# Side-chain replacements in a nanobody against a HicB antitoxin

A single tryptophan, on a strand just after a pair of arginines, is the landmark of this site on a bacterial HicB family antitoxin from a type II toxin-antitoxin system. The site continues across neighboring strands to a helix. Every structure and every effect on binding described here is computed, and none is measured.

Target sequence: MHAVVTQDRRWYVAECLEIAVVTQGRTLDELITNLRDAIALHLEGEDPATTGVVADPRVSLTYEVTARIG

Starting nanobody: QVQLQESGGGLVQAGGSLTLSCAVSGLTDDNYTMGWFRQAPGKEREFVAAIIWNIGYPYYTDSVKGRFTISRDNAKNTVFLQMNSLKPEDTAVYYCAAERLVGNYFIGKPSAVDYWGQGTQVTVSS

Predicted structure:
């Protein structure tokens, strides 16, 4: 699963590509925490933990920054 | 209490444009994401576009990127969806939606929506 991170003024924003999830945070750590929670809630509807194991999807984050070239 | 009223739907030819409006009343704070879902006959309601109210960040489903623009007018508590380059597959009932922000995120599922509008029909003829 993929999320693209942008910085919008004082906020970081993450948009998922595969599902309709968008999250924000003041720091990248807060953003990642919120993103994990939002993805879990969006994927709600999995069978109850009757098997005792539910595989969490891996999430790749992309955050492009500009390298200034003189 | 919280009420959402859509307007602007109608019949338009393919390649045409429409602007949908959603008047919002009864909200006591700005901790919401406002947006649009749509439902074609015989299909499930699907996410179209949303705007995170407190920071004004727009988000779109892939099929409408570059063609639709969501915006807001804070002074009038109104959300707009500008729909350009309309295609027959855009034909649906469009619903205004509000979802309370939980942990600073938006979840674009119908089950996560707290308030719905009545819906407005958009028909795109080929």
């Amino acid at each position: 699963m993929h999320a693209v991170v942008t910085q919008d003024r004082r906020w970081y924003v993450a948009e998922c590509l595969e599902i309709a999830v968008v999250t924000q945070g003041r720091t990248l750590d807060e953003l990642i925490t919120n993103l994990r929670d939002a993805i879990a809630l969006h994927l709600e509807g999995e069978d109850p933990a009757t098997t005792g194991v539910v595989a969490d999807p891996r999430v790749s984050l992309t955050y492009e920054v500009t390298a200034r070239i003189g | 209490q919280v009420q959402l009223q859509e307007s602007g739907g109608g019949l338009v030819q393919a390649g045409g444009s429409l602007t949908l409006s959603c008047a919002v009343s009864g909200l006591t704070d700005d901790n919401y994401t406002m947006g649009w879902f749509r439902q074609a006959p015989g299909k499930e309601r699907e996410f179209v576009a949303a705007i995170i109210w407190n920071i004004g960040y727009p988000y779109y489903t892939d099929s409408v990127k570059g063609r639709f623009t969501i915006s807001r007018d804070n002074a009038k508590n109104t959300v707009f969806l500008q729909m350009n380059s309309l295609k027959p597959e855009d034909t649906a009932v469009y619903y205004c939606a509000a979802e309370r922000l939980v942990g600073n995120y938006f979840i674009g599922k119908p089950s996560a929506v707290d308030y719905w509008g009545q819906g407005t029909q958009v028909t795109v003829s080929s």

Numbering is sequential along each chain, without an antibody scheme. At the start, the binder's CDR2 lies over target W11, V13, E15 and V22. Its CDR3 pairs backbone to backbone with target A20, V22 and Q24, and rests side chains on the helix. All replacements are in the binder, and each variant is built on and compared with the template, the best design so far.

## F106Q

Replacing CDR3 F106 with glutamine is computed to be unfavorable. F106 forms a backbone hydrogen bond with target V22, which glutamine could in principle also make, yet the variant has no reliable docked position. The ring may help shape the loop, though its contacts do not show this.

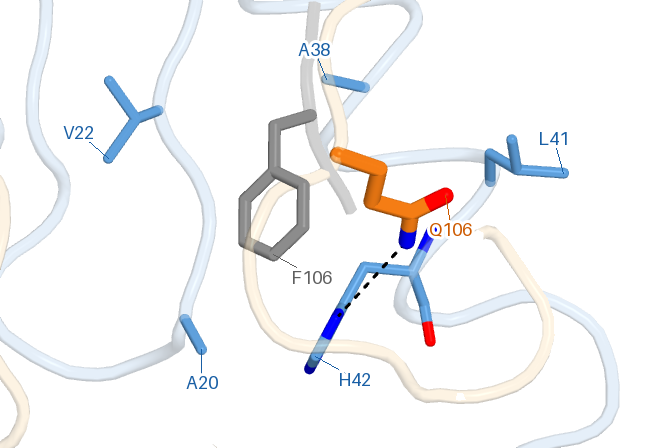
F106Q near target A20, V22 and L41, with the old side chain gray, the new one orange and target residues blue. Each close-up shows one of several predicted models, with close polar atoms joined by dashes; only those that persist from model to model count as bonds in the text.

## F106K and I107S

This CDR3 pair is predicted to be damaging. Lysine puts a charge in place of the ring, while serine shortens the side chain lying against target A38, L41 and H42. Either could unsettle a largely nonpolar contact, and the model cannot place the binder with confidence.

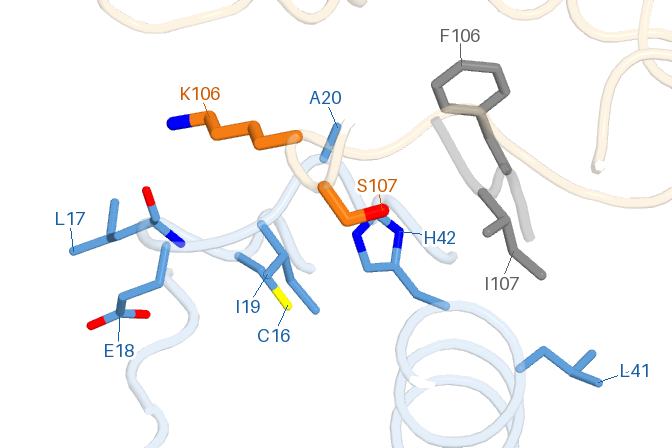
F106K and I107S overlaid on the template's pose, near target A20, L41 and H42.

## F106Y and I107S

Combining tyrosine at 106 with serine at 107 is also computed to be unfavorable. The binding position remains uncertain even with an aromatic ring retained. Losing the isoleucine's cover of the target helix is a plausible cause, but the added hydroxyl at 106 could matter too.

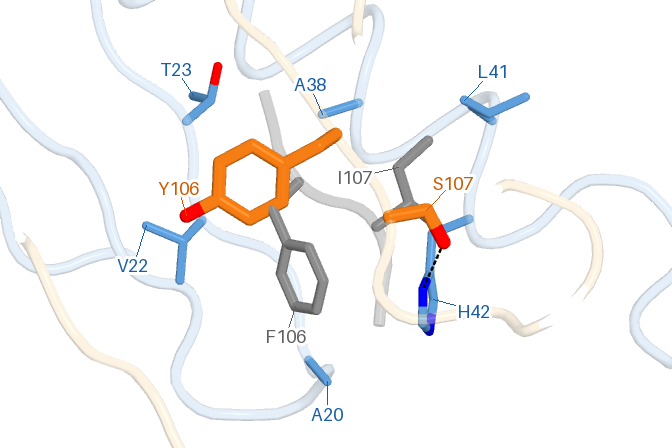
F106Y and I107S beside target V22, A38, L41 and H42.

## Y105H and I107S

The prediction for these two CDR3 replacements is unfavorable. Y105 spans target T23, N34, D37, A38 and L41, next to I107. Both new side chains are smaller and more polar, probably a poor match for A38 and L41, and no dependable complex emerges.

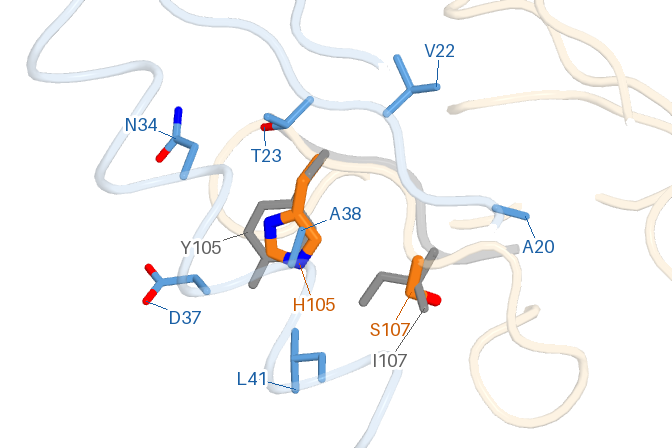
Y105H and I107S with target T23, N34, D37, A38 and L41.

## N54P, I55D and L101Y

Two replacements in CDR2 and one in CDR3 are together predicted to be highly advantageous. N54 only grazes target Q24, whereas P54 rests on target W11, a common pairing of proline with an aromatic ring. I55 simply leans on W11. D55 keeps that contact, hydrogen-bonds to it, forms a salt bridge with target R10 and makes a backbone hydrogen bond to target R9. Y101 hydrogen-bonds to Q24, where leucine has no lasting target contact.

Nearby, the backbone of binder W53 gains a bond to Q24, binder N104 gives up some of its Q24 contacts, and binder G103 loses its bond to target N34. The gain belongs to the set, which becomes the template.

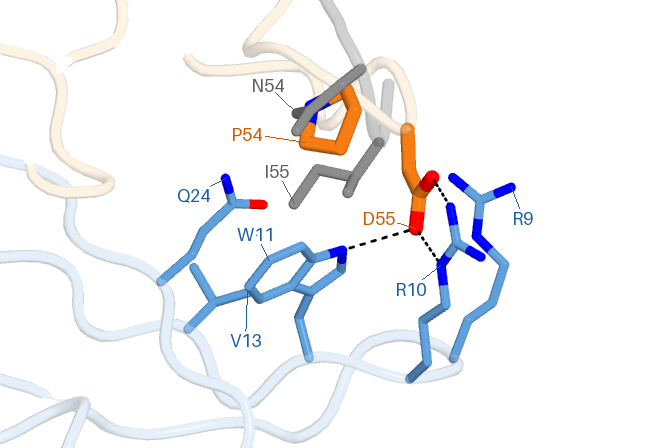
N54P and I55D near target R9, R10, W11 and Q24.

## D55I

Restoring isoleucine at CDR2 position 55 is computed to be unfavorable. It keeps the backbone bond to target R9 and touches W11 and Q24, but cannot form the R10 salt bridge or the W11 hydrogen bond. This isolates a contribution from D55, probably because its carboxylate complements the arginine-bearing loop.

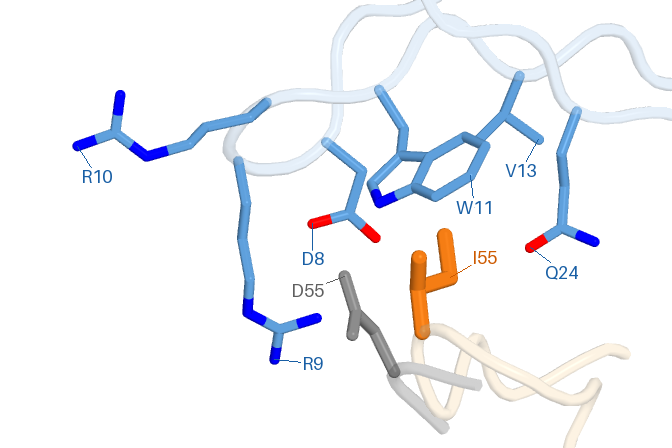
D55I among target R9, R10, W11 and Q24.

## P54L, Y57D and Y101L

This triple replacement is predicted to be severely damaging, and leaves the docking unresolved. It removes the proline on target W11, the Y101 hydroxyl that bonds to target Q24, and the CDR2 ring covering target D8, V13, E15 and V22. Aspartate at 57 might also be repelled by D8 and E15, although the three effects cannot be separated.

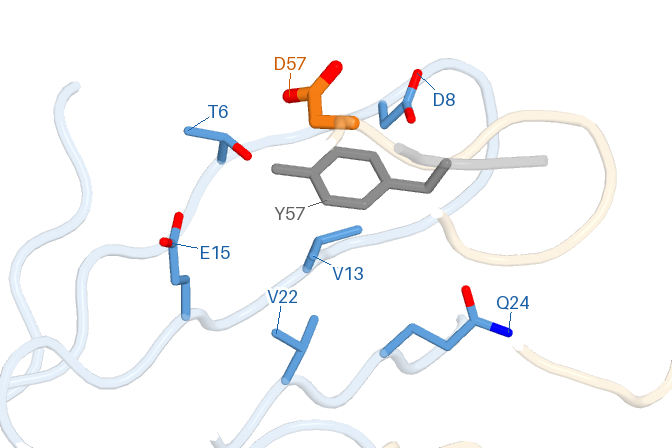
Y57D facing target D8, V13, E15 and V22.

## Y105M

Methionine at CDR3 position 105 is predicted to be advantageous. The template's tyrosine touches target T23, A38 and L41, while methionine keeps A38 and L41 and trades T23 for D37. A flexible nonpolar chain may follow the helix surface better than a rigid ring. M105 is carried forward.

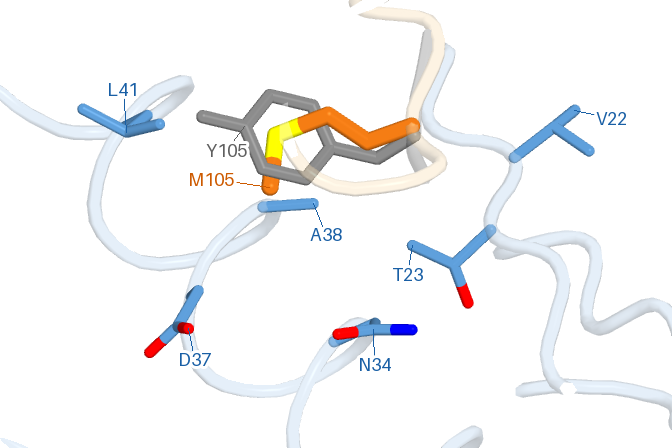
Y105M against target T23, D37, A38 and L41.

## G103R and F106Y

Together, these CDR3 replacements are computed to be strongly unfavorable. R103 packs against target N34 and bonds to it through the backbone, where glycine makes only a glancing contact, and Y106 retains the pairing with target V22. In CDR2, however, W53 loses its bond to target Q24, P54 leaves W11, and D55 stops packing against R10. The local gain appears to be outweighed by a poorer fit elsewhere.

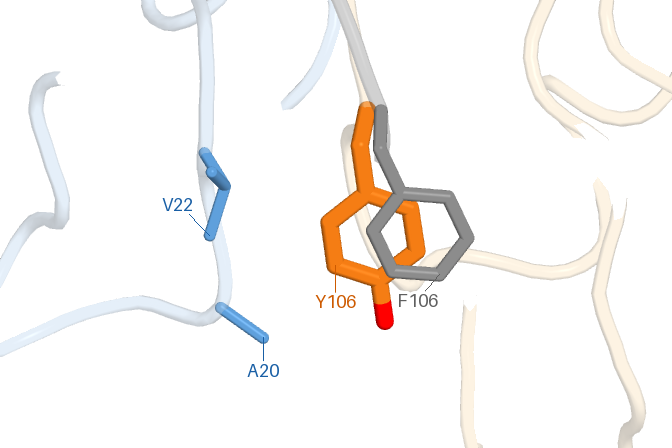
F106Y beside target A20 and V22.

## Y59I

Isoleucine in place of CDR2 Y59 is predicted to be very damaging. The tyrosine lies across target E15, A20 and V22, and without it the model finds no convincing pose. A shorter, branched side chain probably cannot cover the same surface, and it has no hydroxyl to offer the target backbone.

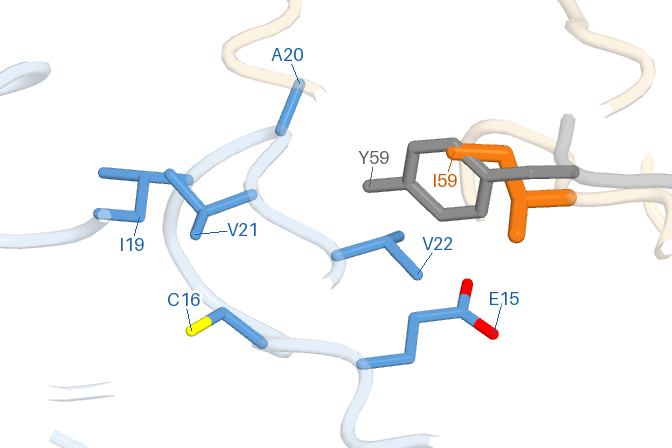
Y59I near target E15, A20, V21 and V22.

## N104S

N104S in CDR3 is predicted to be tolerated, with essentially no change. Serine preserves the backbone bond with target Q24 but drops the asparagine's contact with W11 and hydrogen bond to E30. The main chain seems to matter most here. The template keeps N104.

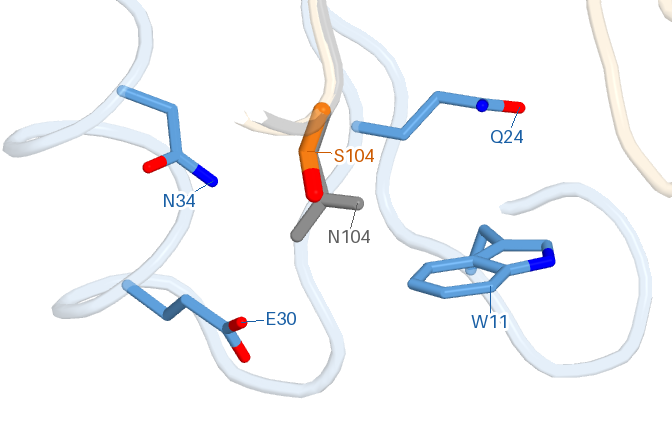
N104S with target W11, Q24, E30 and N34.

## D55G and G108L

The computed effect of this pair is markedly unfavorable, with no trustworthy placement of the binder. Glycine at CDR2 position 55 removes the carboxylate that engages target R10 and W11. Leucine at CDR3 position 108 adds bulk where the backbone bonds to target A20, so both loops may be disturbed.

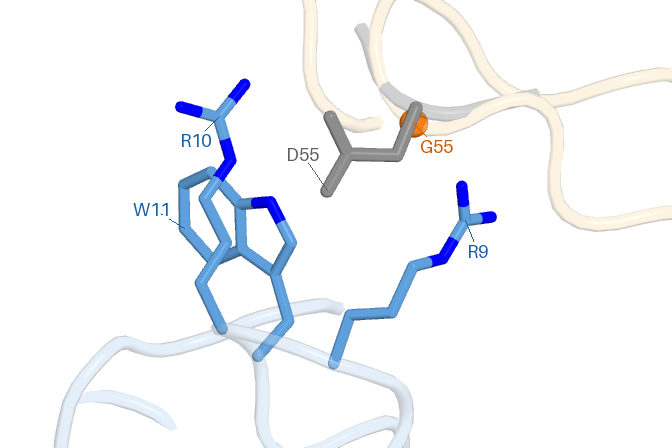
D55G overlaid on the template's pose, beside target R9, R10 and W11.

## M105F and I107H

Placing two rings in CDR3 is predicted to be heavily damaging. In the template, M105 contacts target D37, A38 and L41, and I107 contacts L41 and H42. The variant has no well-defined pose. Since tyrosine docks at 105 in earlier templates, the polar histidine at 107 is a reasonable suspect, but neither replacement is tested alone.

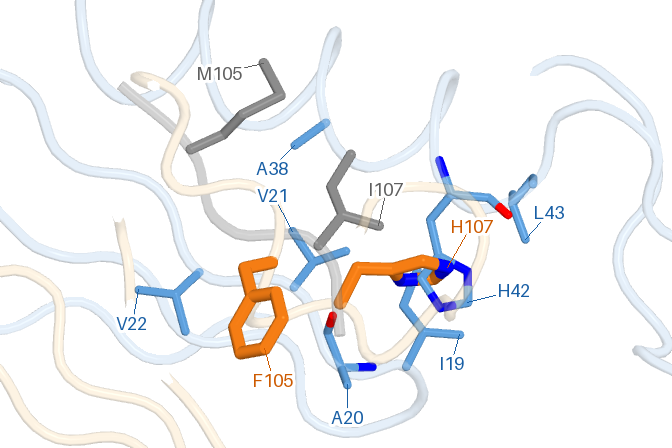
M105F and I107H overlaid on the template's pose, near target V22, A38 and H42.

## F106Y

On its own, F106Y in CDR3 is computed to be strongly unfavorable. The backbone bond with target V22 survives, and binder N104, M105 and I107 gain contacts with target Q24, T23 and A38, respectively. Meanwhile, CDR2 loses the bonds from W53 to target Q24 and from D55 to target R9, along with the P54 contact on W11.

One hydroxyl thus suffices for a large predicted loss, perhaps by shifting how the two loops sit together. It could also account for the result of G103R with F106Y.

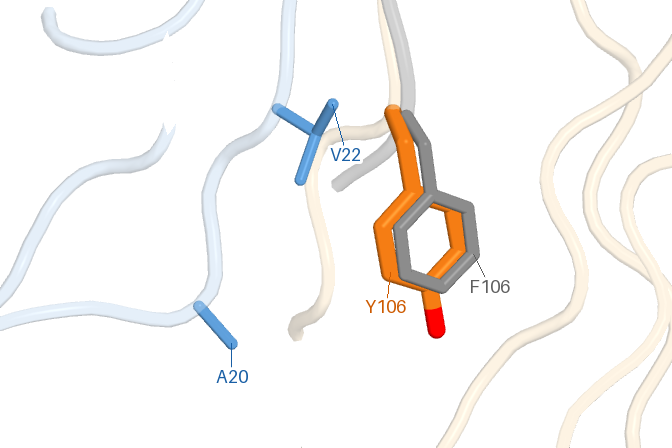
F106Y next to target A20 and V22.

## I52P, D55M and F106G

These replacements are predicted to be deeply damaging, and the binder's position becomes uncertain. In CDR2, proline constrains the backbone where I52 touches target V22, and methionine removes the charge paired with target R10. Glycine strips the ring from CDR3 position 106. Any of these could contribute.

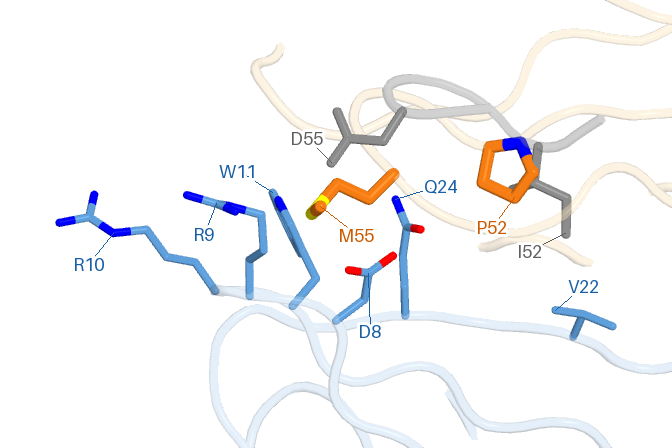
I52P and D55M near target R10, W11, V22 and Q24.

## G108R

Arginine at CDR3 position 108 is computed to be highly unfavorable. G108 bonds backbone to backbone with target A20, and the variant yields no reliable complex. As with leucine earlier, there may be no room for a side chain, or the loop may need a conformation that glycine adopts most easily.

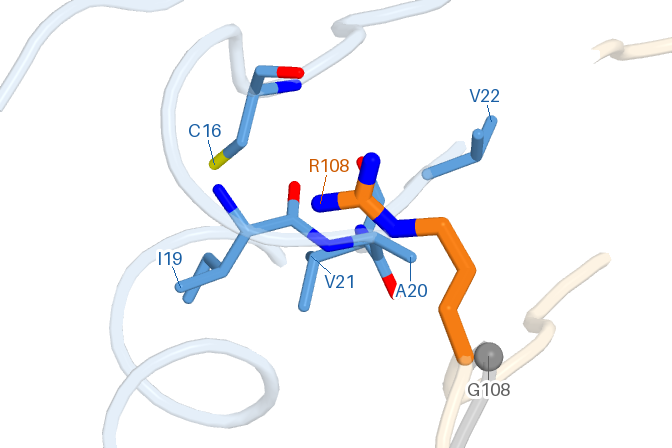
G108R overlaid on the template's pose, near target I19, A20 and V21.

## I52M and E99Q

This pair is computed to be favorable. In CDR2, M52 keeps the isoleucine's contact with target V22 and extends to Q24. CDR3 position 99 has no persistent target contact as either residue, so any effect of removing its charge is presumably indirect.

Binder Y57 gains packing on V22, and Y59 now touches target V21 and bonds to its backbone. D55 loses packing on target R10 but keeps the salt bridge, and N104 leaves target W11. Better coverage of the strand may explain the gain, and both replacements enter the template.

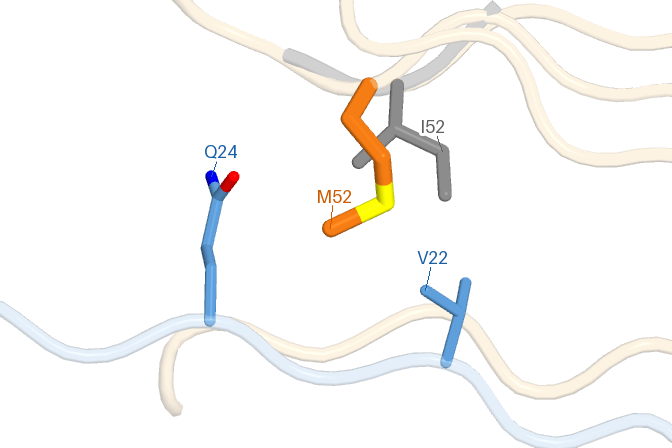
I52M beside target V22 and Q24.

## D55E, Y57N and Y59R

Changing these CDR2 residues together is predicted to be severely damaging, with no credible docking. Glutamate keeps the charge facing target R10 but lengthens its reach. Asparagine and arginine displace the rings covering target V13, E15 and V22. Arginine might pair with E15, but that possibility evidently does not rescue the combination.

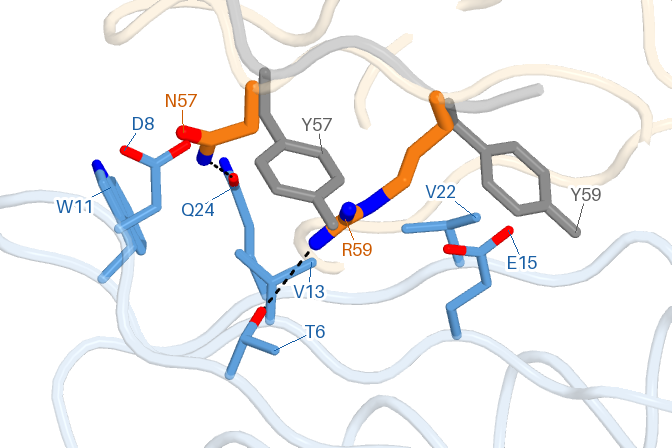
Y57N and Y59R near target D8, V13, E15 and V22.

## What this target asks of a binder

The best design carries I52M, N54P, I55D, E99Q, L101Y and Y105M. It is predicted to be far better than the start, with a confidently modelled interface.

Final nanobody: QVQLQESGGGLVQAGGSLTLSCAVSGLTDDNYTMGWFRQAPGKEREFVAAIMWPDGYPYYTDSVKGRFTISRDNAKNTVFLQMNSLKPEDTAVYYCAAQRYVGNMFIGKPSAVDYWGQGTQVTVSS

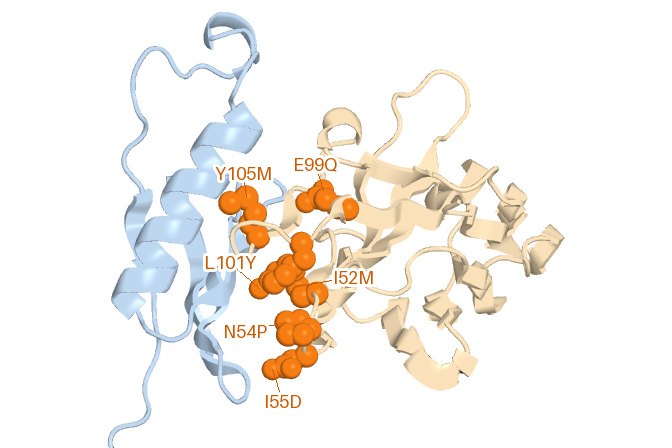
The final complex, with the target pale blue, the binder pale orange and side chains that differ from the start as orange spheres.

Around target R9, R10 and W11, the predictions favor aspartate at binder position 55. P54 on W11 and Y101 at Q24 accompany it, though their separate contributions are unknown. Across the target strands, they favor the broad rings of Y57 and Y59, with direct evidence for Y59, and M52 in combination with Q99.

Along target A20, V22 and Q24, the predictions favor preserving the backbone pairing of binder G108, F106 and N104. Position 104 accepts serine, but 106 appears to need phenylalanine and 108 glycine. Against the helix at target A38, L41 and H42, they favor the nonpolar M105 and I107, although 107 is only ever changed in combination.

The changes to avoid are added polarity at 106, bulk at 108, loss of the charge at 55 or the ring at 59, and probably polar residues at 107. New CDR3 contacts do not bring a predicted gain in these variants when CDR2 loses part of its hold around target W11.